Target: a DUF3668 domain-containing protein from Phytophthora, possibly a single domain of it.

Target sequence: MTAASSIASKPSLLGECVVYLGVLNYFFTVDESTPIVSKIGTEIGRLQLCITPYVTAVQVPAHLEGEFVPYTRTDVDSPEEQIHEFMDRSVQYRVQLSELSHLTPQRFSHVSVRYTFFRETSTQTPRFHVDSDGDSVPLDLEFRHVVDVSDALVKYVAGSNLSIEILGHMSE

Starting minibinder: MLSDEEKKKYAKEYVLENILDPDDENIEFEKIKAEILPGDKFDVYVYFKIGSNEIMVIKISHEKFQKFIKEKLN

Computed backbone of the complex, before any changes:
């Protein structure tokens, strides 16, 4: 009989990644290794992430309209935000969380990742085991968020940072 | 050689045993897809619905999937 049935401890906020989203309005990809910064301002690791916008397919039968495809750009030097071509249509943001790396030694057995995109409820990953001698945790996750394009979305993406929280779990 | 049904079974077992928490009740299995790679390899993608408007996709690389299958059969 194990003592693992005790009340699970609350997760600890280990650090935060801050990601600028503005390029998504131009249908460029965010692809970066972002520092995880603790409350005292120290880098405790890095998150490998990729955020890619997908658009509704054009020139398909109406009952197939929900399919999402990469945006095909014709002018990379345009000063205009291409998101405006899709006002009142849907966009899908694919948030890939690939790996936590360069982790400093931590006193926890598991880690999870949490963020809130736009007006959605918070998104949280499963808990991933952290080996006692490991400095990396493969995640290999992708979250897909379908959102209708509105003035509010365009303004959010252009002017807001996505805060991605790294949570430590002390039990197990 | 695994059938499509066996691939689905082992992919779901992999995720349940190695990725998901046993107590996570808000994640609903949806489907499994394989992406064919050069050399008769494939990556497996497991799709879960989370709430009403969010999908989580878990990638199992060919190498991780083959290692898991070998462990299950041996």
């Amino acid at each position: 009989m194990t003592a693992a049935s005790s009340i699970a401890s609350k997760p600890s906020l280990l650090g935060e990644c801050v990601v600028y989203l503005g390029v998504l309005n131009y249908f460029f990809t965010v692809d970066e290794s972002t520092p995880i910064v603790s409350k005292i301002g120290t880098e405790i690791g890095r998150l490998q992430l990729c955020i890619t916008p997908y658009v509704t397919a054009v020139q398909v039968p109406a009952h197939l309209e929900g399919e999402f495809v990469p945006y095909t750009r014709t002018d990379v030097d345009s000063p205009e935000e291409q998101i405006h071509e899709f006002m009142d249509r849907s966009v899908q943001y694919r948030v890939q969380l690939s790996e936590l790396s360069h982790l400093t030694p931590q006193r926890f057995s598991h880690v999870s990742v949490r963020y809130t995109f736009f007006r959605e409820t918070s998104t949280q990953t499963p808990r991933f085991h952290v080996d006692s001698d490991g400095d990396s945790v493969p995640l290999d996750l992708e979250f897909r968020h379908v959102v209708d394009v509105s003035d509010a979305l365009v303004k959010y993406v252009a002017g807001s940072n996505l805060s991605i929280e790294i949570l430590g779990h002390m039990s197990e | 050689m695994l059938s499509d049904e066996e691939k689905k079974k082992y992919a779901k077992e992999y995720v349940l045993e190695n990725i998901l928490d046993p107590d996570d009740e808000n994640i609903e299995f949806e489907k499994i897809k394989a992406e064919i790679l050069p050399g008769d390899k494939f990556d497996v993608y497991v799709y879960f619905k989370i709430g009403s408007n969010e999908i989580m996709v878990i990638k199992i690389s060919h190498e991780k999937f083959q290692k898991f299958i070998k462990e299950k059969l041996n």

All structures and binding effects here are computed predictions, untested by experiment.

## Step 1: Positions 28 and 61

Q: What does Glu28Asp+Ser61Lys, in the binder's loops, do to the starting design?

A: Predicted affinity rises sharply, and this design becomes the incumbent. Ser61 had no lasting target contact, whereas Lys61 forms a salt bridge with target Asp140. Position 28 makes no consistent contact either way. Binder Lys59 also gains contact with target Glu142, while binder Ile50 and Glu54 lose target Phe143. The new charge pair is the likeliest explanation, but neither change is tested alone.

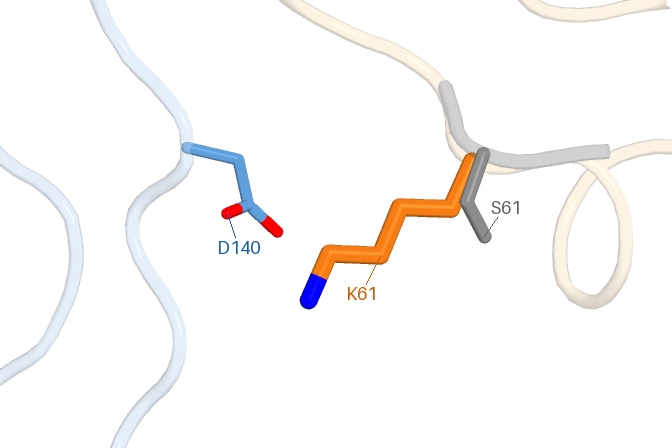
Ser61Lys near target Asp140, with the old side chain gray, the new one orange and target residues blue. The close-ups each come from a single predicted structure, whose polar contacts are dashed; the discussion ignores those that don't recur across predictions.

## Step 2: Position 23

Q: Does lengthening a loop acid, Asp23Glu, matter?

A: Predicted affinity holds level, so the incumbent stays. Neither side chain engages the target consistently, and the charge is unchanged.

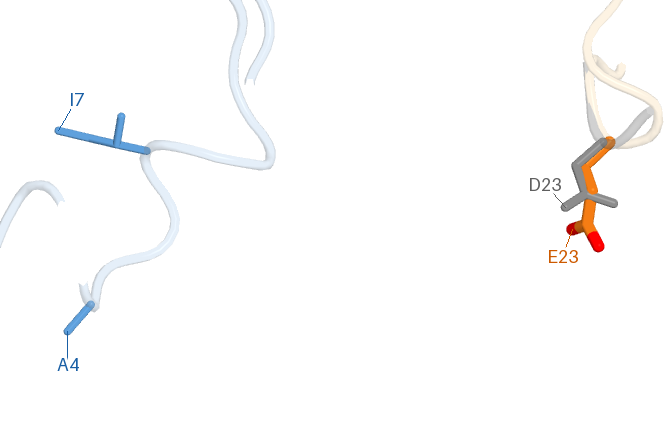
Asp23Glu with target Ala4 and Ile7.

## Step 3: Positions 21 and 54

Q: What follows from Asp21Phe+Glu54Val, which makes a loop acid and a strand 3 acid hydrophobic?

A: Predicted affinity falls steeply, and the pair is dropped. Asp21 formed a salt bridge with target Arg127; Phe21 lies against target Pro126 instead. Glu54, though near the like-charged target Glu120, hydrogen-bonded to target Thr123 and touched target His145; Val54 meets only target Arg144. The binder shifts, and its Val57 and Lys59 lose side-chain contacts. Either lost polar interaction could be responsible.

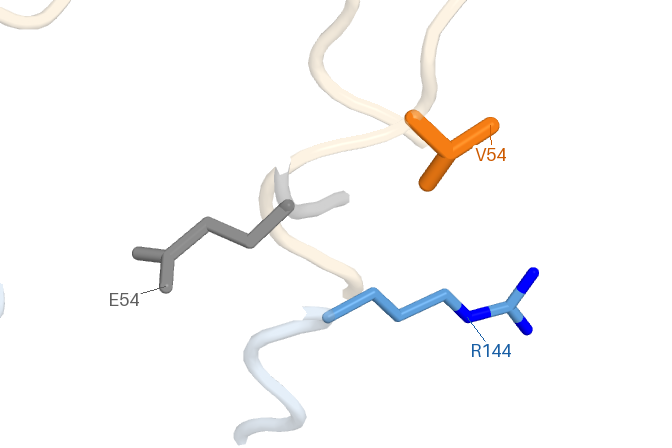
Glu54Val near target Arg144, with the old binder laid onto the new pose.

## Step 4: Position 57

Q: How does Val57Tyr, in strand 3, fare?

A: A large fall in predicted affinity rules it out. Val57 pairs its backbone with target Glu142 and rests against that residue and target Arg144. With tyrosine, the binder cannot be placed reliably, perhaps because the ring is too bulky here.

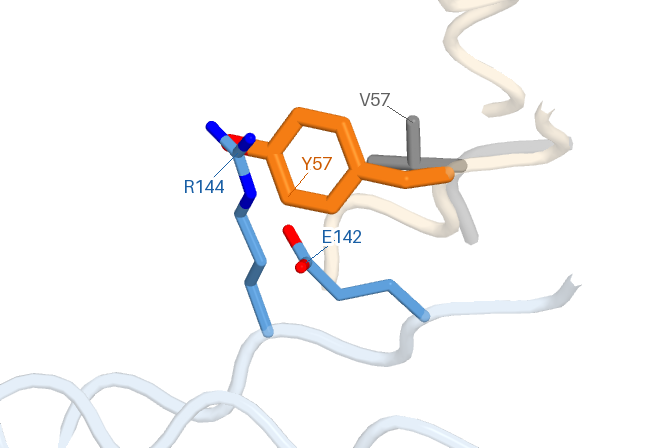
Val57Tyr near target Glu142 and Arg144, with the variant laid onto the earlier design's pose.

## Step 5: Position 53

Q: What comes of Asn53Gln, in the loop before strand 3?

A: Predicted affinity is essentially unchanged, and asparagine stays. Asn53 only grazes target Arg144. The longer glutamine also brushes target Val146, apparently too lightly to matter.

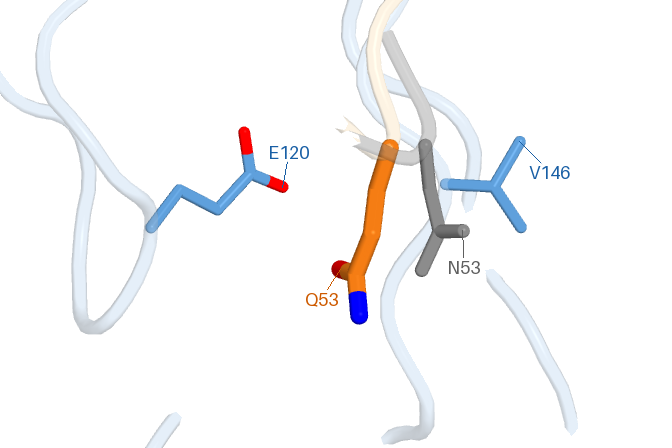
Asn53Gln with target Glu120 and Val146.

## Step 6: Positions 23 and 56

Q: What happens when the loop change returns with one in strand 3, as Asp23Glu+Met56Ala?

A: The pair is discarded, as predicted affinity falls heavily. Met56 nestles against target Pro126, Leu141 and Phe143, and the variant has no dependable pose. Since Asp23Glu alone was neutral, Met56Ala is the probable cause: alanine is presumably too short to cover this hydrophobic patch.

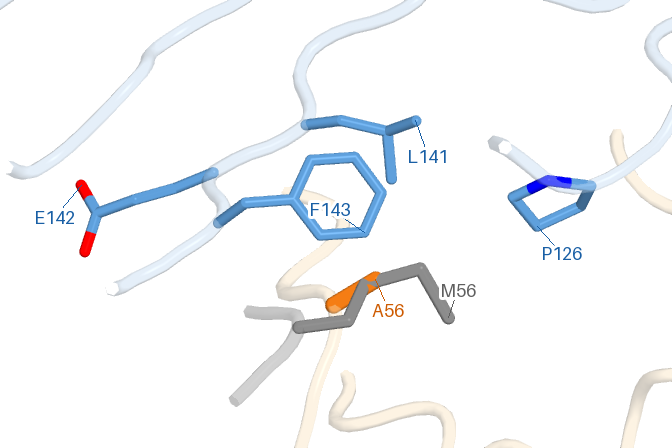
Met56Ala with target Pro126, Leu141, Glu142 and Phe143.

## Step 7: Position 55

Q: What is the effect of Ile55Trp, in strand 3?

A: Predicted affinity falls a long way, leaving the incumbent in place. Ile55 makes a backbone hydrogen bond with target Arg144, but the tryptophan variant cannot be positioned with confidence. Its large ring may disturb the strand pairing.

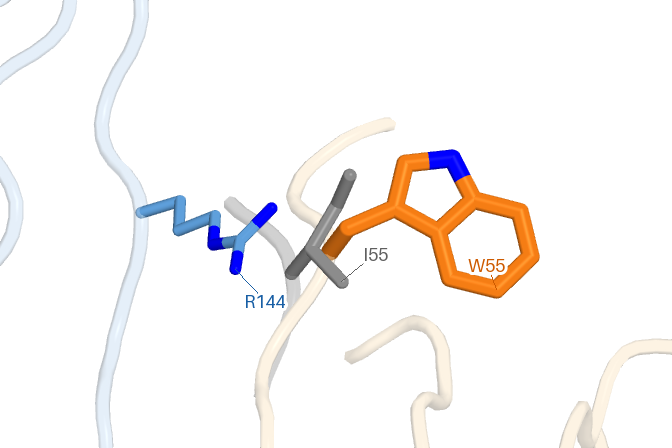
Ile55Trp near target Arg144, with the variant laid onto the earlier design's pose.

## Step 8: Position 54

Q: What does a charge reversal in strand 3, Glu54Lys, do?

A: Predicted affinity rises, giving a new incumbent. Glu54 held a negative charge near target Glu120. Lys54 lies against that residue, keeps the contact with target His145 and a hydrogen bond to target Thr123, and adds bonds to target Thr121 and the backbone of Thr121 and Ser122. Binder Asn53 now bonds to target Glu120 and the backbone of Val146. The gain probably reflects both relieved repulsion and this richer network.

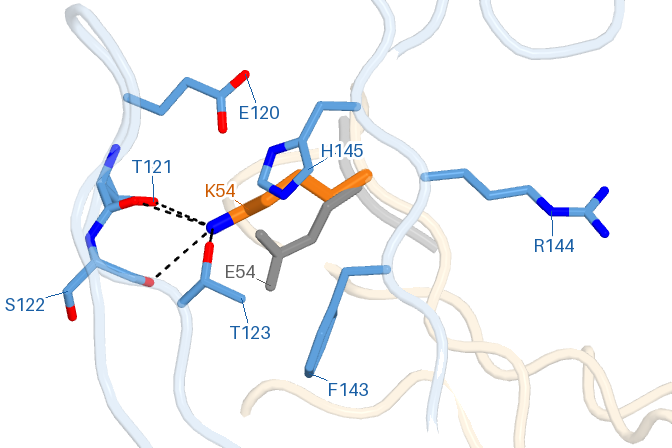
Glu54Lys with target Glu120, Thr121, Ser122, Thr123 and His145.

## Step 9: Positions 54 and 59

Q: How does Lys54Met+Lys59Arg, both in strand 3, compare?

A: Predicted affinity falls, so both lysines stay. Met54 touches target Phe143 and His145 but cannot donate lysine's side-chain hydrogen bonds, and binder Asn53 loses its bonds to target Val146. Arg59 keeps the backbone bond to target Asp140 but gives up lysine's packing against Asp140 and Glu142. Either change could contribute.

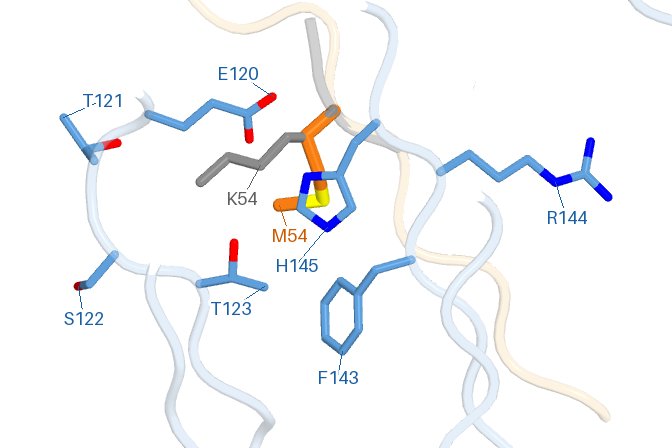
Lys54Met with target Glu120, Thr121, Thr123, Phe143 and His145.

## Step 10: Position 61

Q: Does the loop change Lys61Arg make a difference?

A: There is no real change in predicted affinity, and lysine is retained. Both residues form a salt bridge with target Asp140, suggesting that either positive group serves.

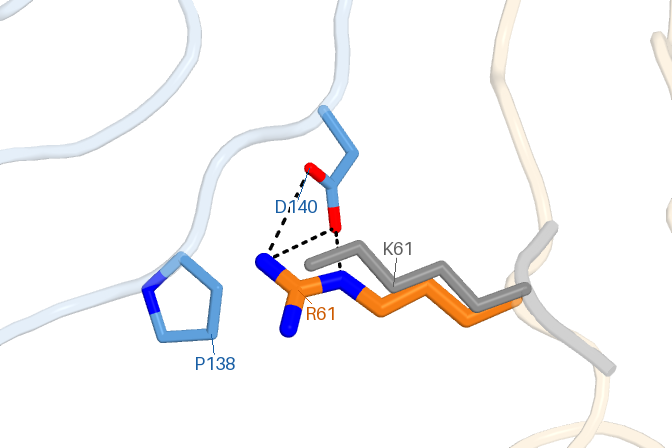
Lys61Arg with target Pro138 and Asp140.

## Step 11: Position 10

Q: What about Tyr10Leu, in helix 1?

A: Predicted affinity stays about where it was, and the change is not kept. Neither residue has a persistent target contact, which fits the indifference.

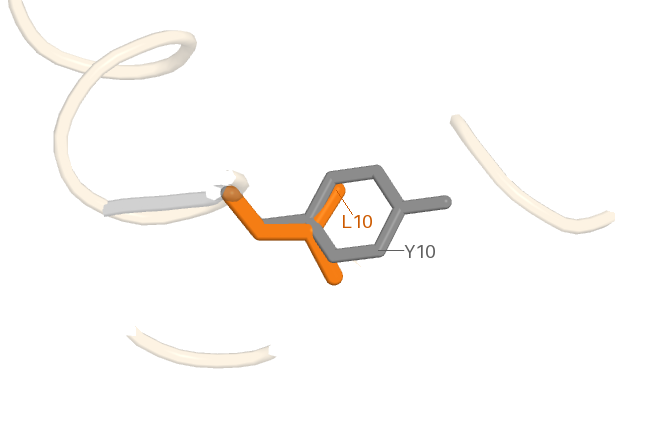
Tyr10Leu, with no target residue close enough to be drawn.

## Step 12: Position 54

Q: How does Lys54Arg perform in strand 3?

A: It matches the incumbent in predicted affinity without replacing it. Arginine preserves lysine's hydrogen bonds to target Thr121, Ser122 and Thr123 and adds a salt bridge with target Glu120. The bridge brings no evident gain, perhaps because lysine already offsets that negative charge.

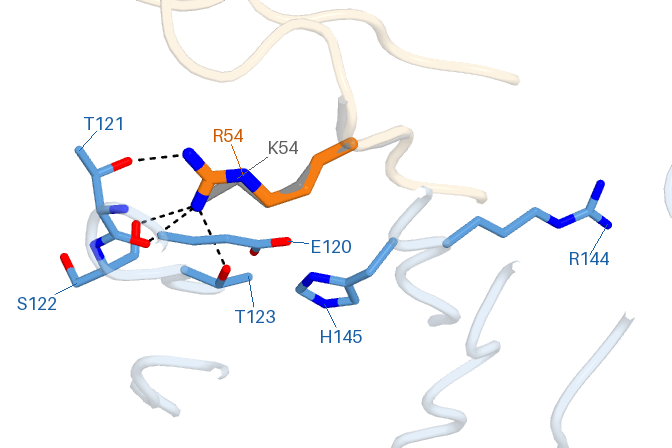
Lys54Arg with target Glu120, Thr121, Ser122, Thr123 and His145.

## Step 13: Positions 48 and 53

Q: What results from the loop changes Phe48Val+Asn53His?

A: Predicted affinity falls sharply, and neither is kept. Val48 loses phenylalanine's faint contact with target Phe143. His53 retains backbone pairing with target Val146 but lacks asparagine's other bonds to Val146 and Glu120, while binder Lys59 loses target Glu142. The missing bonds may matter, as may lost support for the binder's fold at position 48.

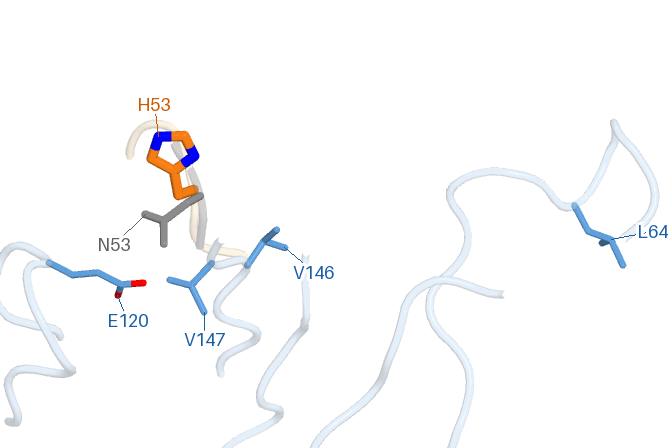
Asn53His with target Leu64, Glu120, Val146 and Val147.

## Step 14: Position 55

Q: What does Ile55Trp do now that the incumbent carries Lys54?

A: Again predicted affinity falls steeply, and isoleucine stays. This time the backbone bond to target Arg144 survives, and binder Ile50 gains target Phe143. However, binder Asn53 loses its side-chain bonds to target Glu120 and Val146, and binder Lys59 loses target Glu142. The bulky ring seems to unsettle its neighbours.

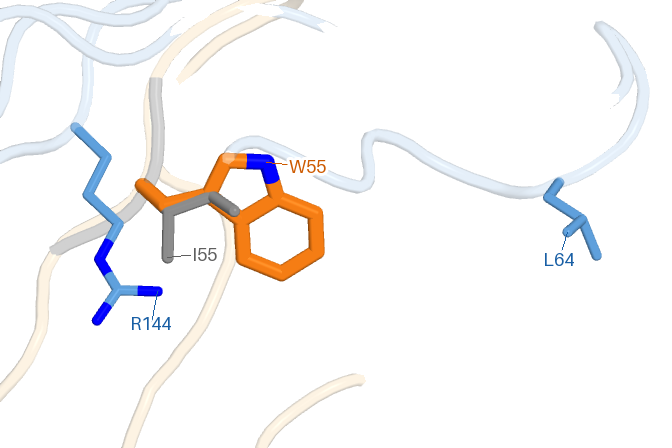
Ile55Trp with target Leu64 and Arg144.

## Step 15: Positions 52 and 59

Q: How does Ser52Met+Lys59Arg, in a loop and strand 3, turn out?

A: The fall in predicted affinity is large, so the incumbent stands. Met52 loses serine's slight contact with target Leu64. Arg59 again keeps its backbone bond without lysine's packing against target Asp140 and Glu142. Lys59Arg appears in two unfavorable pairs but never alone, and these modest contact losses do not fully explain the drop.

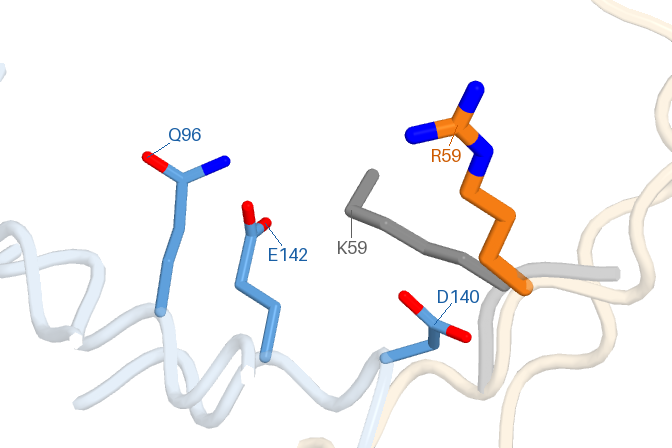
Lys59Arg with target Gln96, Asp140 and Glu142.

## Step 16: Positions 19 and 48

Q: What is the outcome of Ile19Met+Phe48Leu, in helix 1 and a loop?

A: Predicted affinity falls, and the pair is set aside. Position 19 trades target Pro126 for Phe128, while position 48 loses its light touch on target Phe143. The ring at 48 may be useful, but both of its replacements come with another change.

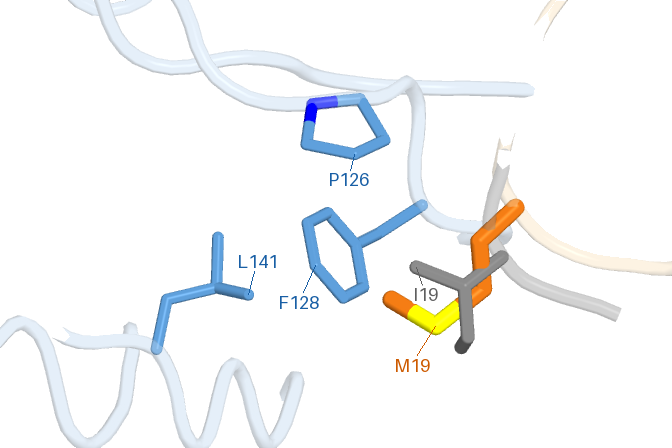
Ile19Met with target Pro126, Phe128 and Leu141.

## Step 17: Positions 55 and 57

Q: What does Ile55Leu+Val57Ile do in strand 3?

A: Predicted affinity scarcely moves, and the incumbent remains. Both backbone pairings persist. Leu55 adds side-chain contact with target Arg144, Ile57 adds it with target Glu142, and binder Lys59 gains a salt bridge with Glu142. These modest aliphatic residues seem to fit, though the extra contacts yield no clear benefit.

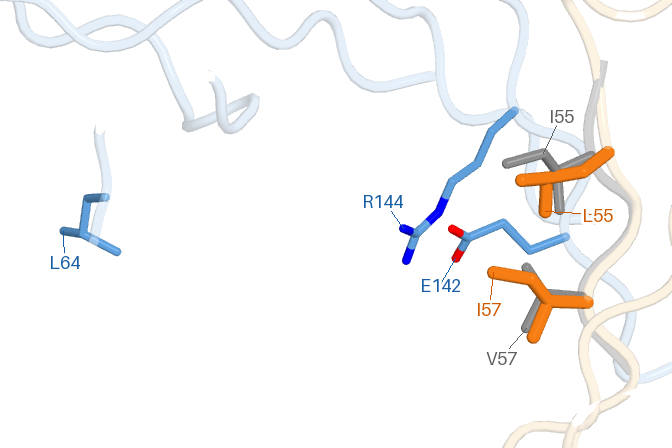
Ile55Leu+Val57Ile with target Leu64, Glu142 and Arg144.

## What the target wants

The best design, from step 8, carries Glu28Asp+Ser61Lys+Glu54Lys. Its predicted affinity is far above the start's, and its interface is modelled with confidence.

Final sequence: MLSDEEKKKYAKEYVLENILDPDDENIDFEKIKAEILPGDKFDVYVYFKIGSNKIMVIKIKHEKFQKFIKEKLN

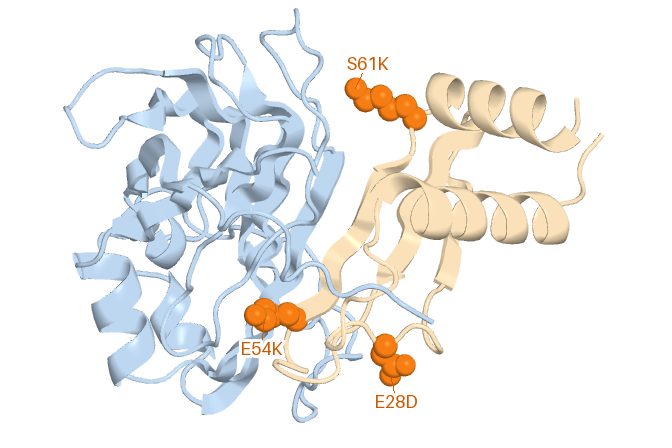
The final complex, with the target pale blue, the binder pale orange and side chains that differ from the start as orange spheres.

The predictions favor a binder strand that pairs with the target's, joining the backbones of binder positions 53, 55, 57 and 59 to target Val146, Arg144, Glu142 and Asp140. Positions 55 and 57 suit modest aliphatic side chains. Binder Met56 covers target Pro126, Leu141 and Phe143, flanked by binder Ile58 at Leu141 and Ile19 at Pro126.

At the strand's ends, they favor lysine or arginine: at binder position 54 for the target's Glu120 to Thr123 loop, and at 61 for target Asp140. The binder's Asn53, Lys59 and Phe48 are prudent to keep, though the evidence comes from paired changes.

The predictions argue against bulky aromatics at binder positions 55 and 57, alanine at 56 and an acid at 54. Hydrophobic residues at 54 are also suspect, although tested only in pairs.